Mutating a minibinder against a PadR domain protein

The target was the transcription regulator PadR N-terminal domain-containing protein from Bacillota.

Target sequence: MPREQFQNLTEPMYYILISLIEERCGVDIMASVEEISKGRVKVGPGTLYALLGRFEKEGIIRETEVVGRKRSYIITNKGLEILKDEYNRLILLVEDGKSFLGGYNNGIGK

Starting binder: GKTEAEKMIEILKENKGEDIEKAYDFYVEVIKKNPEFKKEVADYLRKKGYEVDEENFDADKLMEIIEELLKKQ

Predicted structure:
């Protein structure tokens, strides 16, 4: 039976995969996630290690290089498809909500 | 909930062979780059009864102490 993705990406998963669209040293991912999210998302090292292991096992990312103790990773084609599907899902959520919340100012839209 | 140092201990306990070395290497590099995590690791070791000179102990020394702790368990 074919494998299926049954769950949406969590917010940390989303930002980790974005940070790996280009090759990146694993230990630099925490800083990258915080920078990309403008401080809204912080990923702890234990959570990061567990997610990198899971993503690698599932073929969502791959190891590219090991230099000393530093391992680098990049998103795979499978991972990129998952990331794009999640991006599109979020677009639909925003669009569906727009007619109900569109006149409602948020901190960004003021 | 569990601290990041406690999560590290669990990961190191549950991995074997090459996977332990991979986790060890990762955490050494995290301690080098993350003073907040280094402090958390030092605090964890002090709770376990180790004398920790956070200012003078580097990542390798802290992880050496963690290896010693894991052998006792």
């Amino acid at each position: 039976m074919p494998r299926e993705q049954f769950q949406n990406l969590t917010e940390p998963m989303y930002y980790i995969l974005i940070s790996l669209i280009e090759e990146r040293c694993g230990v630099d991912i925490m800083a990258s996630v915080e920078e990309i999210s403008k401080g809204r998302v912080k990923v702890g090292p234990g959570t990061l290690y567990a997610l990198l292991g899971r993503f690698e096992k599932e073929g969502i990312i791959r190891e590219t290089e090991v230099v000393g103790r530093k391992r680098s990773y990049i998103i795979t084609n499978k991972g990129l498809e998952i990331l794009k599907d999640e991006y599109n899902r979020l677009i639909l959520l925003v669009e569906d909500g727009k007619s109900f919340l569109g006149g409602y100012n948020n901190g960004i839209g003021k | 909930g569990k601290t990041e140092a406690e999560k590290m201990i669990e990961i190191l306990k549950e991995n074997k062979g090459e996977d332990i070395e991979k986790a060890y290497d990762f955490y050494v590099e995290v301690i080098k780059k993350n003073p907040e995590f280094k402090k958390e690791v030092a605090d964890y070791l002090r709770k376990k009864g180790y004398e920790v000179d956070e200012e003078n102990f580097d990542a390798d020394k802290l992880m050496e102490i963690i290896e010693e702790l894991l052998k006792k368990q």

Every structure and every statement about binding here came from a computed prediction, and none from a measurement.

1. The first variant was Lys22Asp/Ala23Trp, in helix 2 of the starting binder. Lys22 had formed a salt bridge with target Glu56 and lain against Arg71, while Ala23 packed against target Tyr49 and hydrogen-bonded to it through the backbone. Introduced into this binder, the pair was a large setback for predicted binding. The complex could not be modelled reliably, so charge reversal near Glu56 and crowding of Tyr49 remained only plausible explanations.

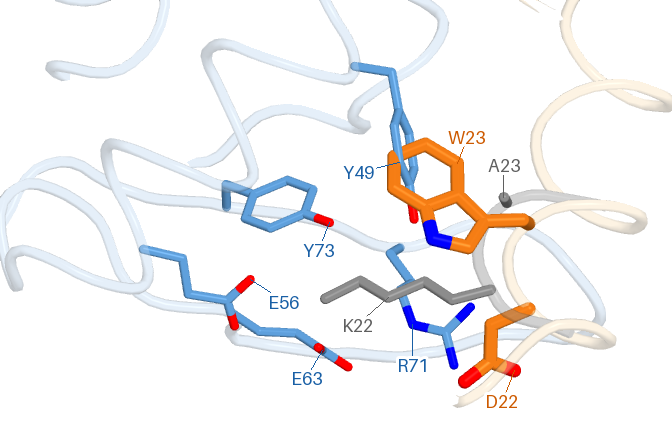
Lys22Asp/Ala23Trp overlaid on the starting pose, with old side chains gray, new ones orange, and target Tyr49, Glu56, Glu63, Arg71 and Tyr73 blue. Only one of the repeated predictions is pictured each time, with dashes for its possible hydrogen bonds; some don't hold up in repeat predictions, and the text doesn't count them.

2. Ile11Tyr/Asp25Glu changed a helix 1 isoleucine that rested on target Gly46 and Tyr49, and a helix 2 aspartate paired with target Arg69. When these mutations were introduced, the modelled complex was weaker. Tyr11 touched Tyr49 and Ala50 but left Gly46, and Glu25 moved its salt bridge to target Arg71. Binder Lys22 also lost its bridge to Glu56, suggesting that the longer side chains disturbed the surrounding fit.

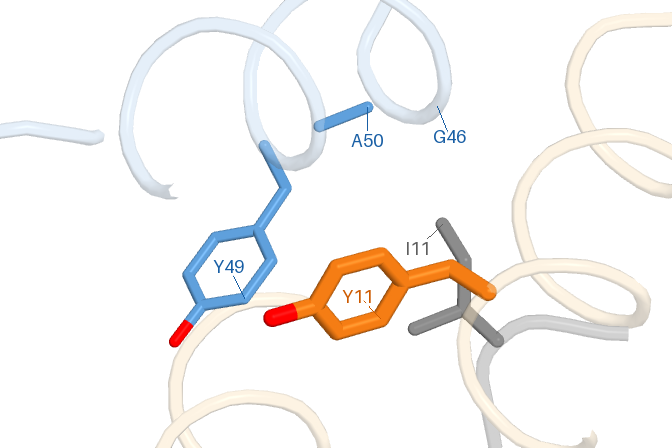
Ile11Tyr with target Gly46, Tyr49 and Ala50.

3. Ile66Val shortened a helix 4 residue that had no consistent contact with the target. The prediction for a binder taking on this mutation was an improvement in binding, and the variant became the current lead. Val66 made no lasting contact either, so the interface did not explain the gain.

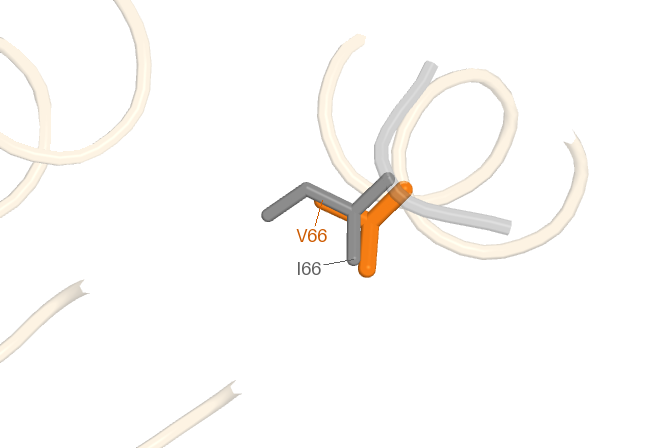
Ile66Val, with no target residue near enough to draw.

4. Lys22Ala/Lys33Leu replaced two helix 2 lysines. In the current lead, Lys22 formed salt bridges with target Glu56 and Glu63, while Lys33 paired with target Asp28 and leaned on Val27. After these mutations, the computed affinity was much lower. Ala22 only grazed target Tyr49 and Arg71, and Leu33 kept just the Val27 contact. Lost charge pairing was the likely cause, though the cost could not be assigned to either lysine.

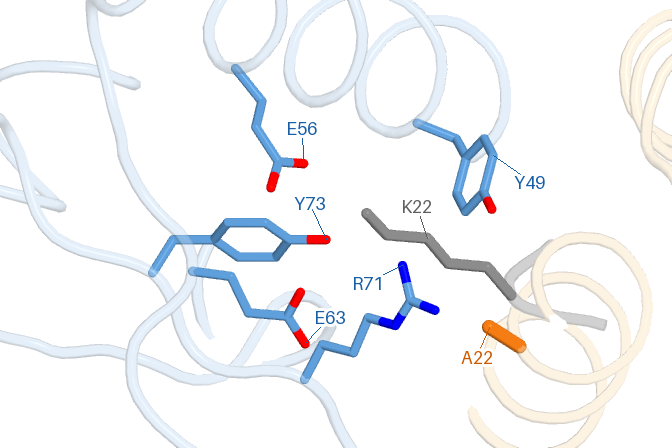
Lys22Ala with target Tyr49, Glu56, Glu63, Arg71 and Tyr73.

5. Ile11Ala trimmed the helix 1 side chain that spanned target Gly46 and Tyr49. Introduced alone, it was a setback for predicted binding. Ala11 reached only Tyr49, and binder Lys7 now touched Gly46. Glycine leaves its backbone exposed, and the branched isoleucine probably covered that surface better.

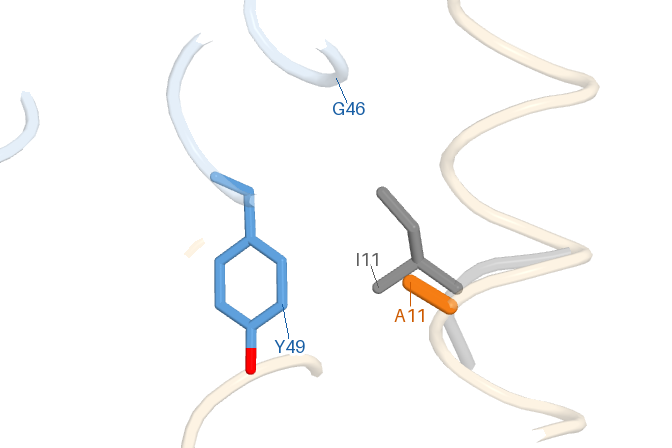
Ile11Ala beside target Gly46 and Tyr49.

6. Asp25Gly/Phe26Tyr altered neighbours in helix 2: the partner of target Arg69, and the ring seated among target Val27, Pro45, Leu48 and Tyr49. With both introduced, the modelled complex was about as tight as before, and the current lead was kept. Gly25 hardly met Arg69, while Tyr26 lost Leu48 but hydrogen-bonded to the Pro45 backbone. Either the new bond offset the losses or neither mutation mattered much.

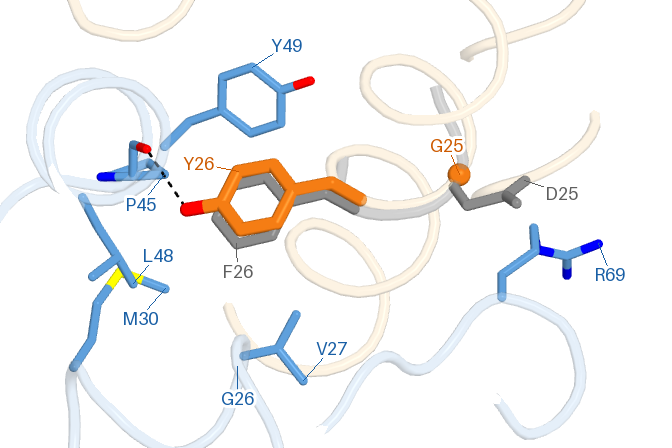
Asp25Gly/Phe26Tyr with target Gly26, Val27, Met30, Pro45, Leu48, Tyr49 and Arg69.

7. Ile11Phe/Asp25Met replaced the isoleucine over target Gly46 and Tyr49 and the aspartate bridging to target Arg69. The predicted result was a large loss of binding. Phe11 touched only Tyr49, and Met25 lay against Arg69 with no charge to offer it. Like tyrosine and alanine, phenylalanine at position 11 missed Gly46, which may have compounded the loss of the salt bridge.

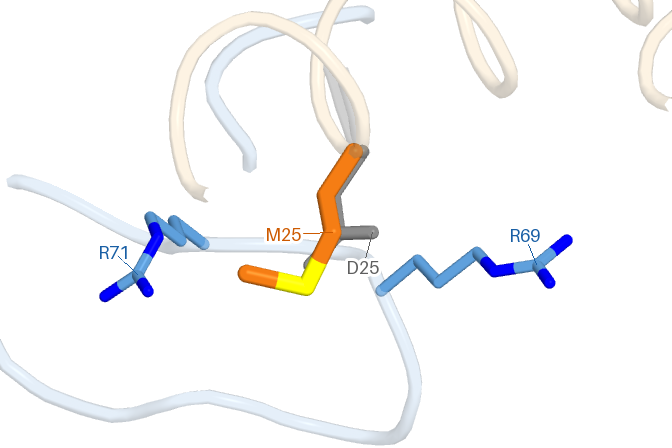
Asp25Met with target Arg69 and Arg71.

8. Glu4Asp/Asp25Leu again changed the partner of target Arg69, along with a helix 1 glutamate that lay over target Gly44 and Pro45 and hydrogen-bonded to the Gly46 backbone. Afterwards, the expected affinity was much lower. Asp4 kept the packing without the hydrogen bond, and Leu25 touched Arg69 without a salt bridge. Free backbone amides at the start of a helix suit a carboxylate, and aspartate was perhaps too short to reach them on the target.

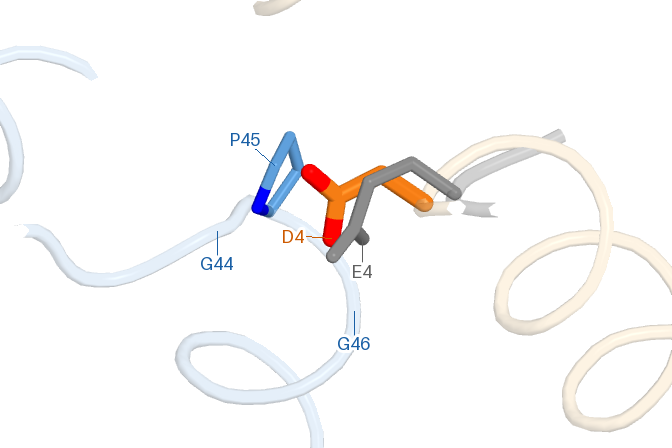
Glu4Asp with target Gly44, Pro45 and Gly46.

9. Asn15Leu/Ala23Leu/Lys33Ile changed a loop asparagine that brushed target Tyr49, the alanine set against that same ring, and the lysine contacting target Val27 and Asp28. Together they were a large setback for predicted binding. No dependable binding geometry emerged from which to read contacts. Bulk at position 23 and removal of the charge at 33 were both reasonable suspects.

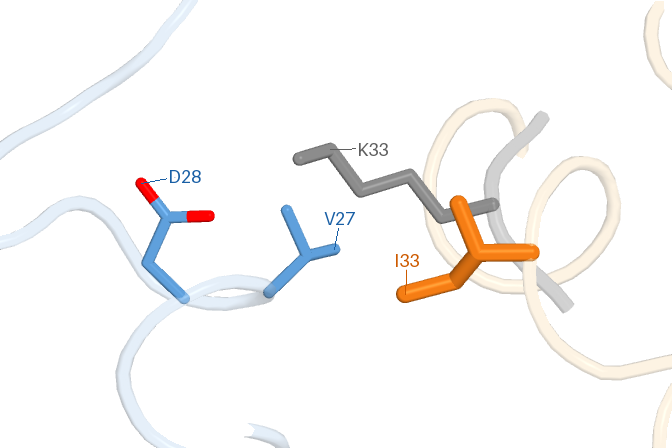
Lys33Ile with target Val27 and Asp28.

10. Tyr27Phe/Asn34Ser removed the hydroxyl from a helix 2 ring touching target Pro45 and shortened a loop residue with no regular target contact. When they were introduced, the modelled complex was tighter, and this variant became the current lead. Phe27 packed against target Pro45, Gly46 and Tyr49, while Ser34 stayed out of the interface. Binder Glu4 gained hydrogen bonds to target Thr47, and binder Lys7 reached Gly46. The less polar ring probably settled more closely onto the target helix, although neither mutation was tested alone.

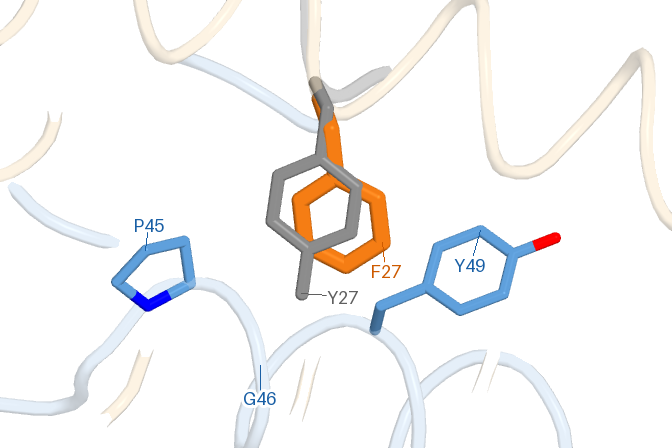
Tyr27Phe with target Pro45, Gly46 and Tyr49.

11. Asp25Asn/Phe26His neutralised the partner of target Arg69 and changed the ring lying among target Val27, Pro45, Leu48 and Tyr49. Taking these on, the binder was predicted to suffer a large loss of binding. Asn25 hydrogen-bonded to Arg69, and His26 bonded to the Pro45 backbone but no longer packed against Val27 or Pro45. Since Asp25Gly/Phe26Tyr had been tolerated without the charge, the smaller, more polar ring was the likelier cause.

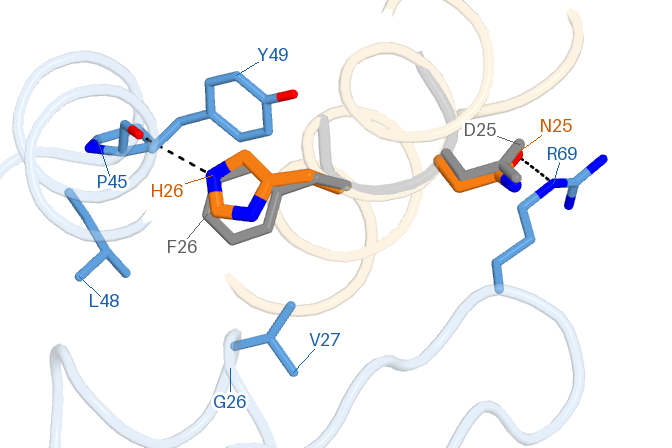
Asp25Asn/Phe26His with target Gly26, Val27, Pro45, Leu48, Tyr49 and Arg69.

12. Glu4Asp/Lys22Tyr/Asp25Leu altered the glutamate bonded to target Gly46 and Thr47, the lysine paired with target Glu56 and Glu63, and the aspartate on target Arg69. After these mutations, the computed affinity was far lower. Asp4 still lay on Gly44 and Pro45, Tyr22 on Arg71 and Leu25 on Arg69, but the polar bonds were gone, as was the one from binder Ala23 to target Tyr49. Packing alone apparently could not replace them.

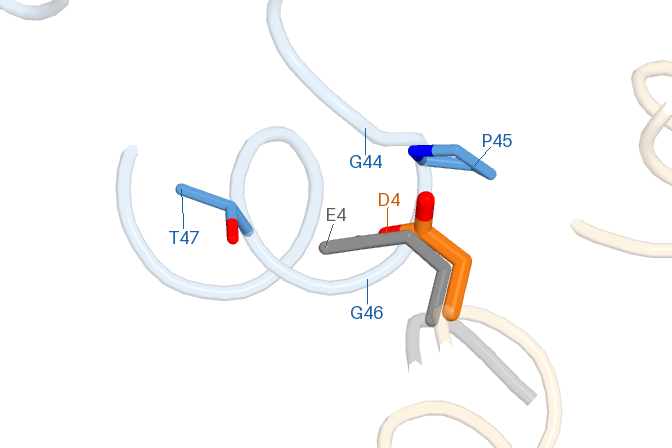
Glu4Asp beside target Gly44, Pro45, Gly46 and Thr47.

13. Glu51Asp shortened an acidic binder loop residue that had no persistent target contact. It was an essentially neutral change for predicted binding and was not carried forward. Asp51 also stayed clear of the target, so a substitution that kept the charge presumably had little to disturb.

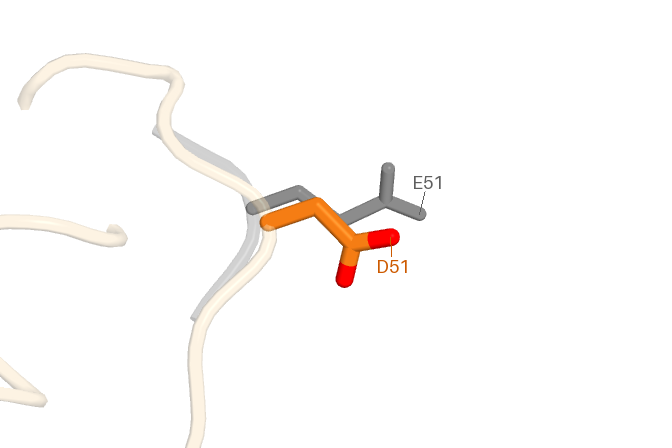
Glu51Asp, with no target residue close enough to show.

14. Ala23Glu put a longer, charged side chain where alanine had sat against target Tyr49 and bonded to it through the backbone. When it was introduced, the modelled complex was much weaker. Glu23 still touched and hydrogen-bonded to Tyr49, but binder Phe26 shifted from target Val27 to Gly26, and binder Val28 and Glu29 came off target Arg69. The added bulk seemed to displace helix 2, consistent with the variants carrying tryptophan or leucine here.

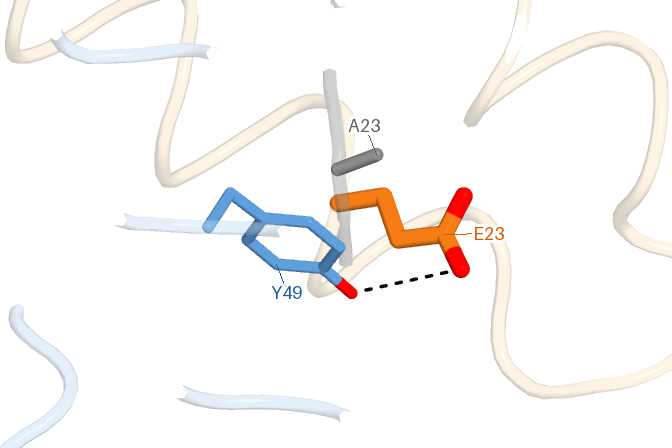
Ala23Glu with target Tyr49.

15. Glu4Thr replaced only the glutamate that covered target Gly44 and Pro45 and hydrogen-bonded to Gly46 and Thr47. The predicted result was a large loss of binding. Thr4 retained just Pro45, and binder Lys7 also lost its hold on Gly46 and Thr47. This isolated position 4 and suggested that a long acidic side chain was needed to cap the target helix.

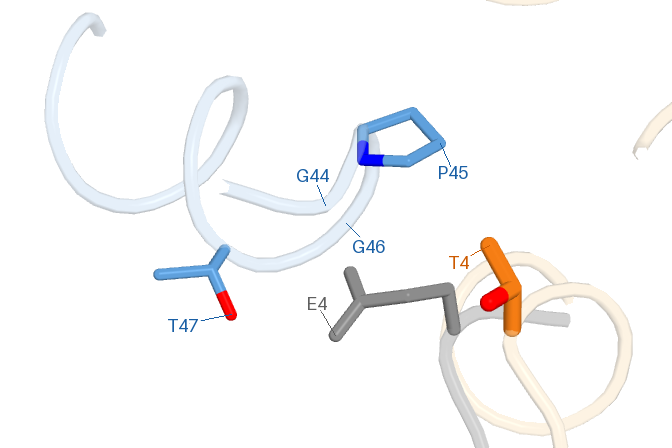
Glu4Thr with target Gly44, Pro45, Gly46 and Thr47.

16. Lys32Glu/Asp60Tyr changed residues around target Arg69: Lys32 in helix 2 had held a like charge near it, and Asp60 in helix 4 had formed a salt bridge with it. Afterwards, the expected affinity was lower. Glu32 found no stable partner, Tyr60 merely skimmed Arg69, and binder Val28 and Glu29 left the arginine too. A new bridge from Glu29 to target Lys70 apparently did not make up for these losses.

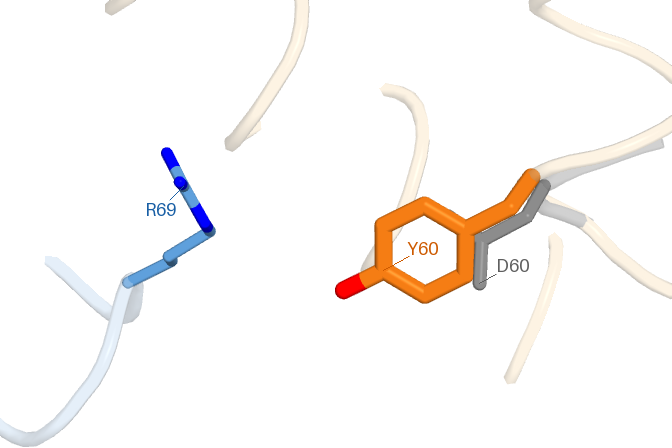
Asp60Tyr with target Arg69.

17. Glu4Asn/Val28Tyr/Asp60Glu changed the glutamate at target Gly46 and Thr47, together with the valine and aspartate contacting target Arg69. Introduced into the current lead, they were a setback for predicted binding. Asn4 touched only Pro45, Tyr28 stayed on Arg69, and Glu60 lost the salt bridge despite keeping its charge. The missing polar bonds probably explained the decline, perhaps softened by a new backbone hydrogen bond from binder Asp19 to target Tyr49.

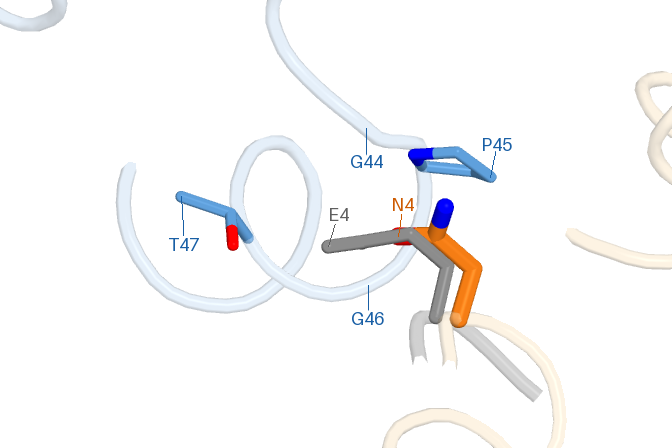
Glu4Asn with target Gly44, Pro45, Gly46 and Thr47.

18. Asp25Glu/Phe27Glu/Asp60Asn replaced the aspartates paired with target Arg69 and the ring covering target Pro45, Gly46 and Tyr49. With these introduced, the complex was predicted to be much weaker. The binder's placement was too uncertain to interpret, though a carboxylate would be expected to suit that largely nonpolar patch poorly.

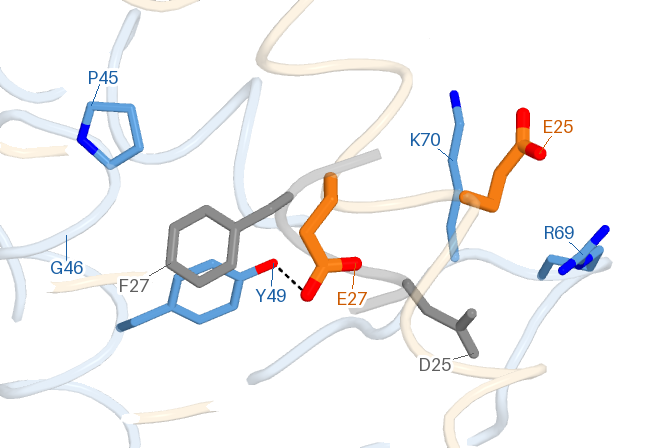
Asp25Glu/Phe27Glu with target Pro45, Gly46, Tyr49, Arg69 and Lys70.

19. Ile20Tyr/Val30Ala/Asp53Thr shortened a helix 2 valine that touched target Val27, Met30 and Pro45, and changed a helix 2 residue and a loop residue that both lacked regular target contacts. The predicted result was an improvement in binding, and the variant became the current lead. Ala30 touched only Pro45, Tyr20 and Thr53 remained outside the interface, binder Glu29 regained a contact with target Val27, and binder Lys33 came near the like-charged target Lys70. Alanine may have eased the fit, but the contacts gave no clear explanation and singled out no mutation.

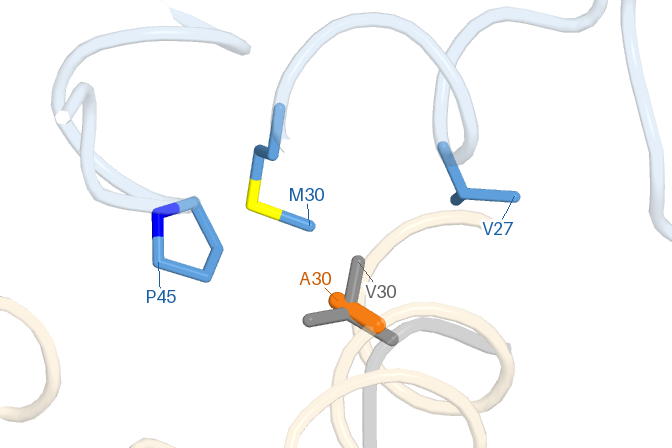
Val30Ala with target Val27, Met30 and Pro45.

The best design overall carried Ile20Tyr/Tyr27Phe/Val30Ala/Asn34Ser/Asp53Thr/Ile66Val. It was predicted to bind far better than the starting binder, with a confidently modelled interface.

Final binder: GKTEAEKMIEILKENKGEDYEKAYDFFVEAIKKSPEFKKEVADYLRKKGYEVTEENFDADKLMEIVEELLKKQ

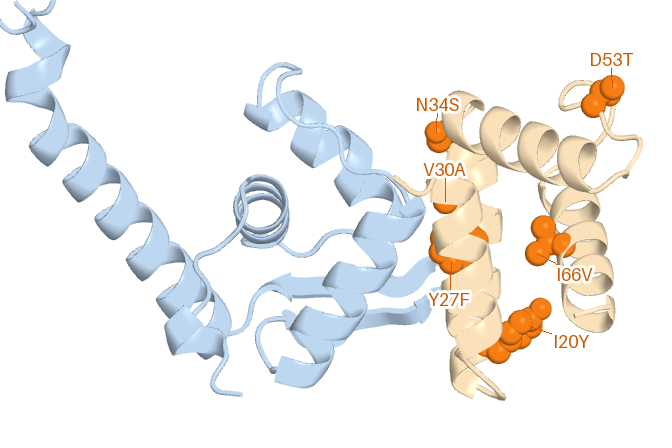
The final complex, with the target pale blue, the binder pale orange, and side chains that differ from the start as orange spheres.

The predictions favored a binder that capped and covered the target helix running from Pro45 through Tyr49. That meant glutamate at binder position 4 to reach Gly46 and Thr47, isoleucine at 11 to span Gly46 and Tyr49, and a small alanine at 23 against Tyr49. Phenylalanines at binder positions 26 and 27 supplied the nonpolar centre. Tyrosine at 26 and alanine at 30 were accommodated, although each was seen only alongside other mutations.

Around that centre, the predictions favored complementary charges: binder Lys22 facing target Glu56 and Glu63, binder Lys33 facing target Asp28, and binder Asp25 and Asp60 facing target Arg69. None of these was mutated alone, and Asp25 was dispensable in one combination. The changes to avoid, on this evidence, were shortening residue 4, moving to a ring or alanine at 11, enlarging 23, placing histidine at 26 or an acid at 27, and trading the peripheral salt bridges for hydrophobic contact.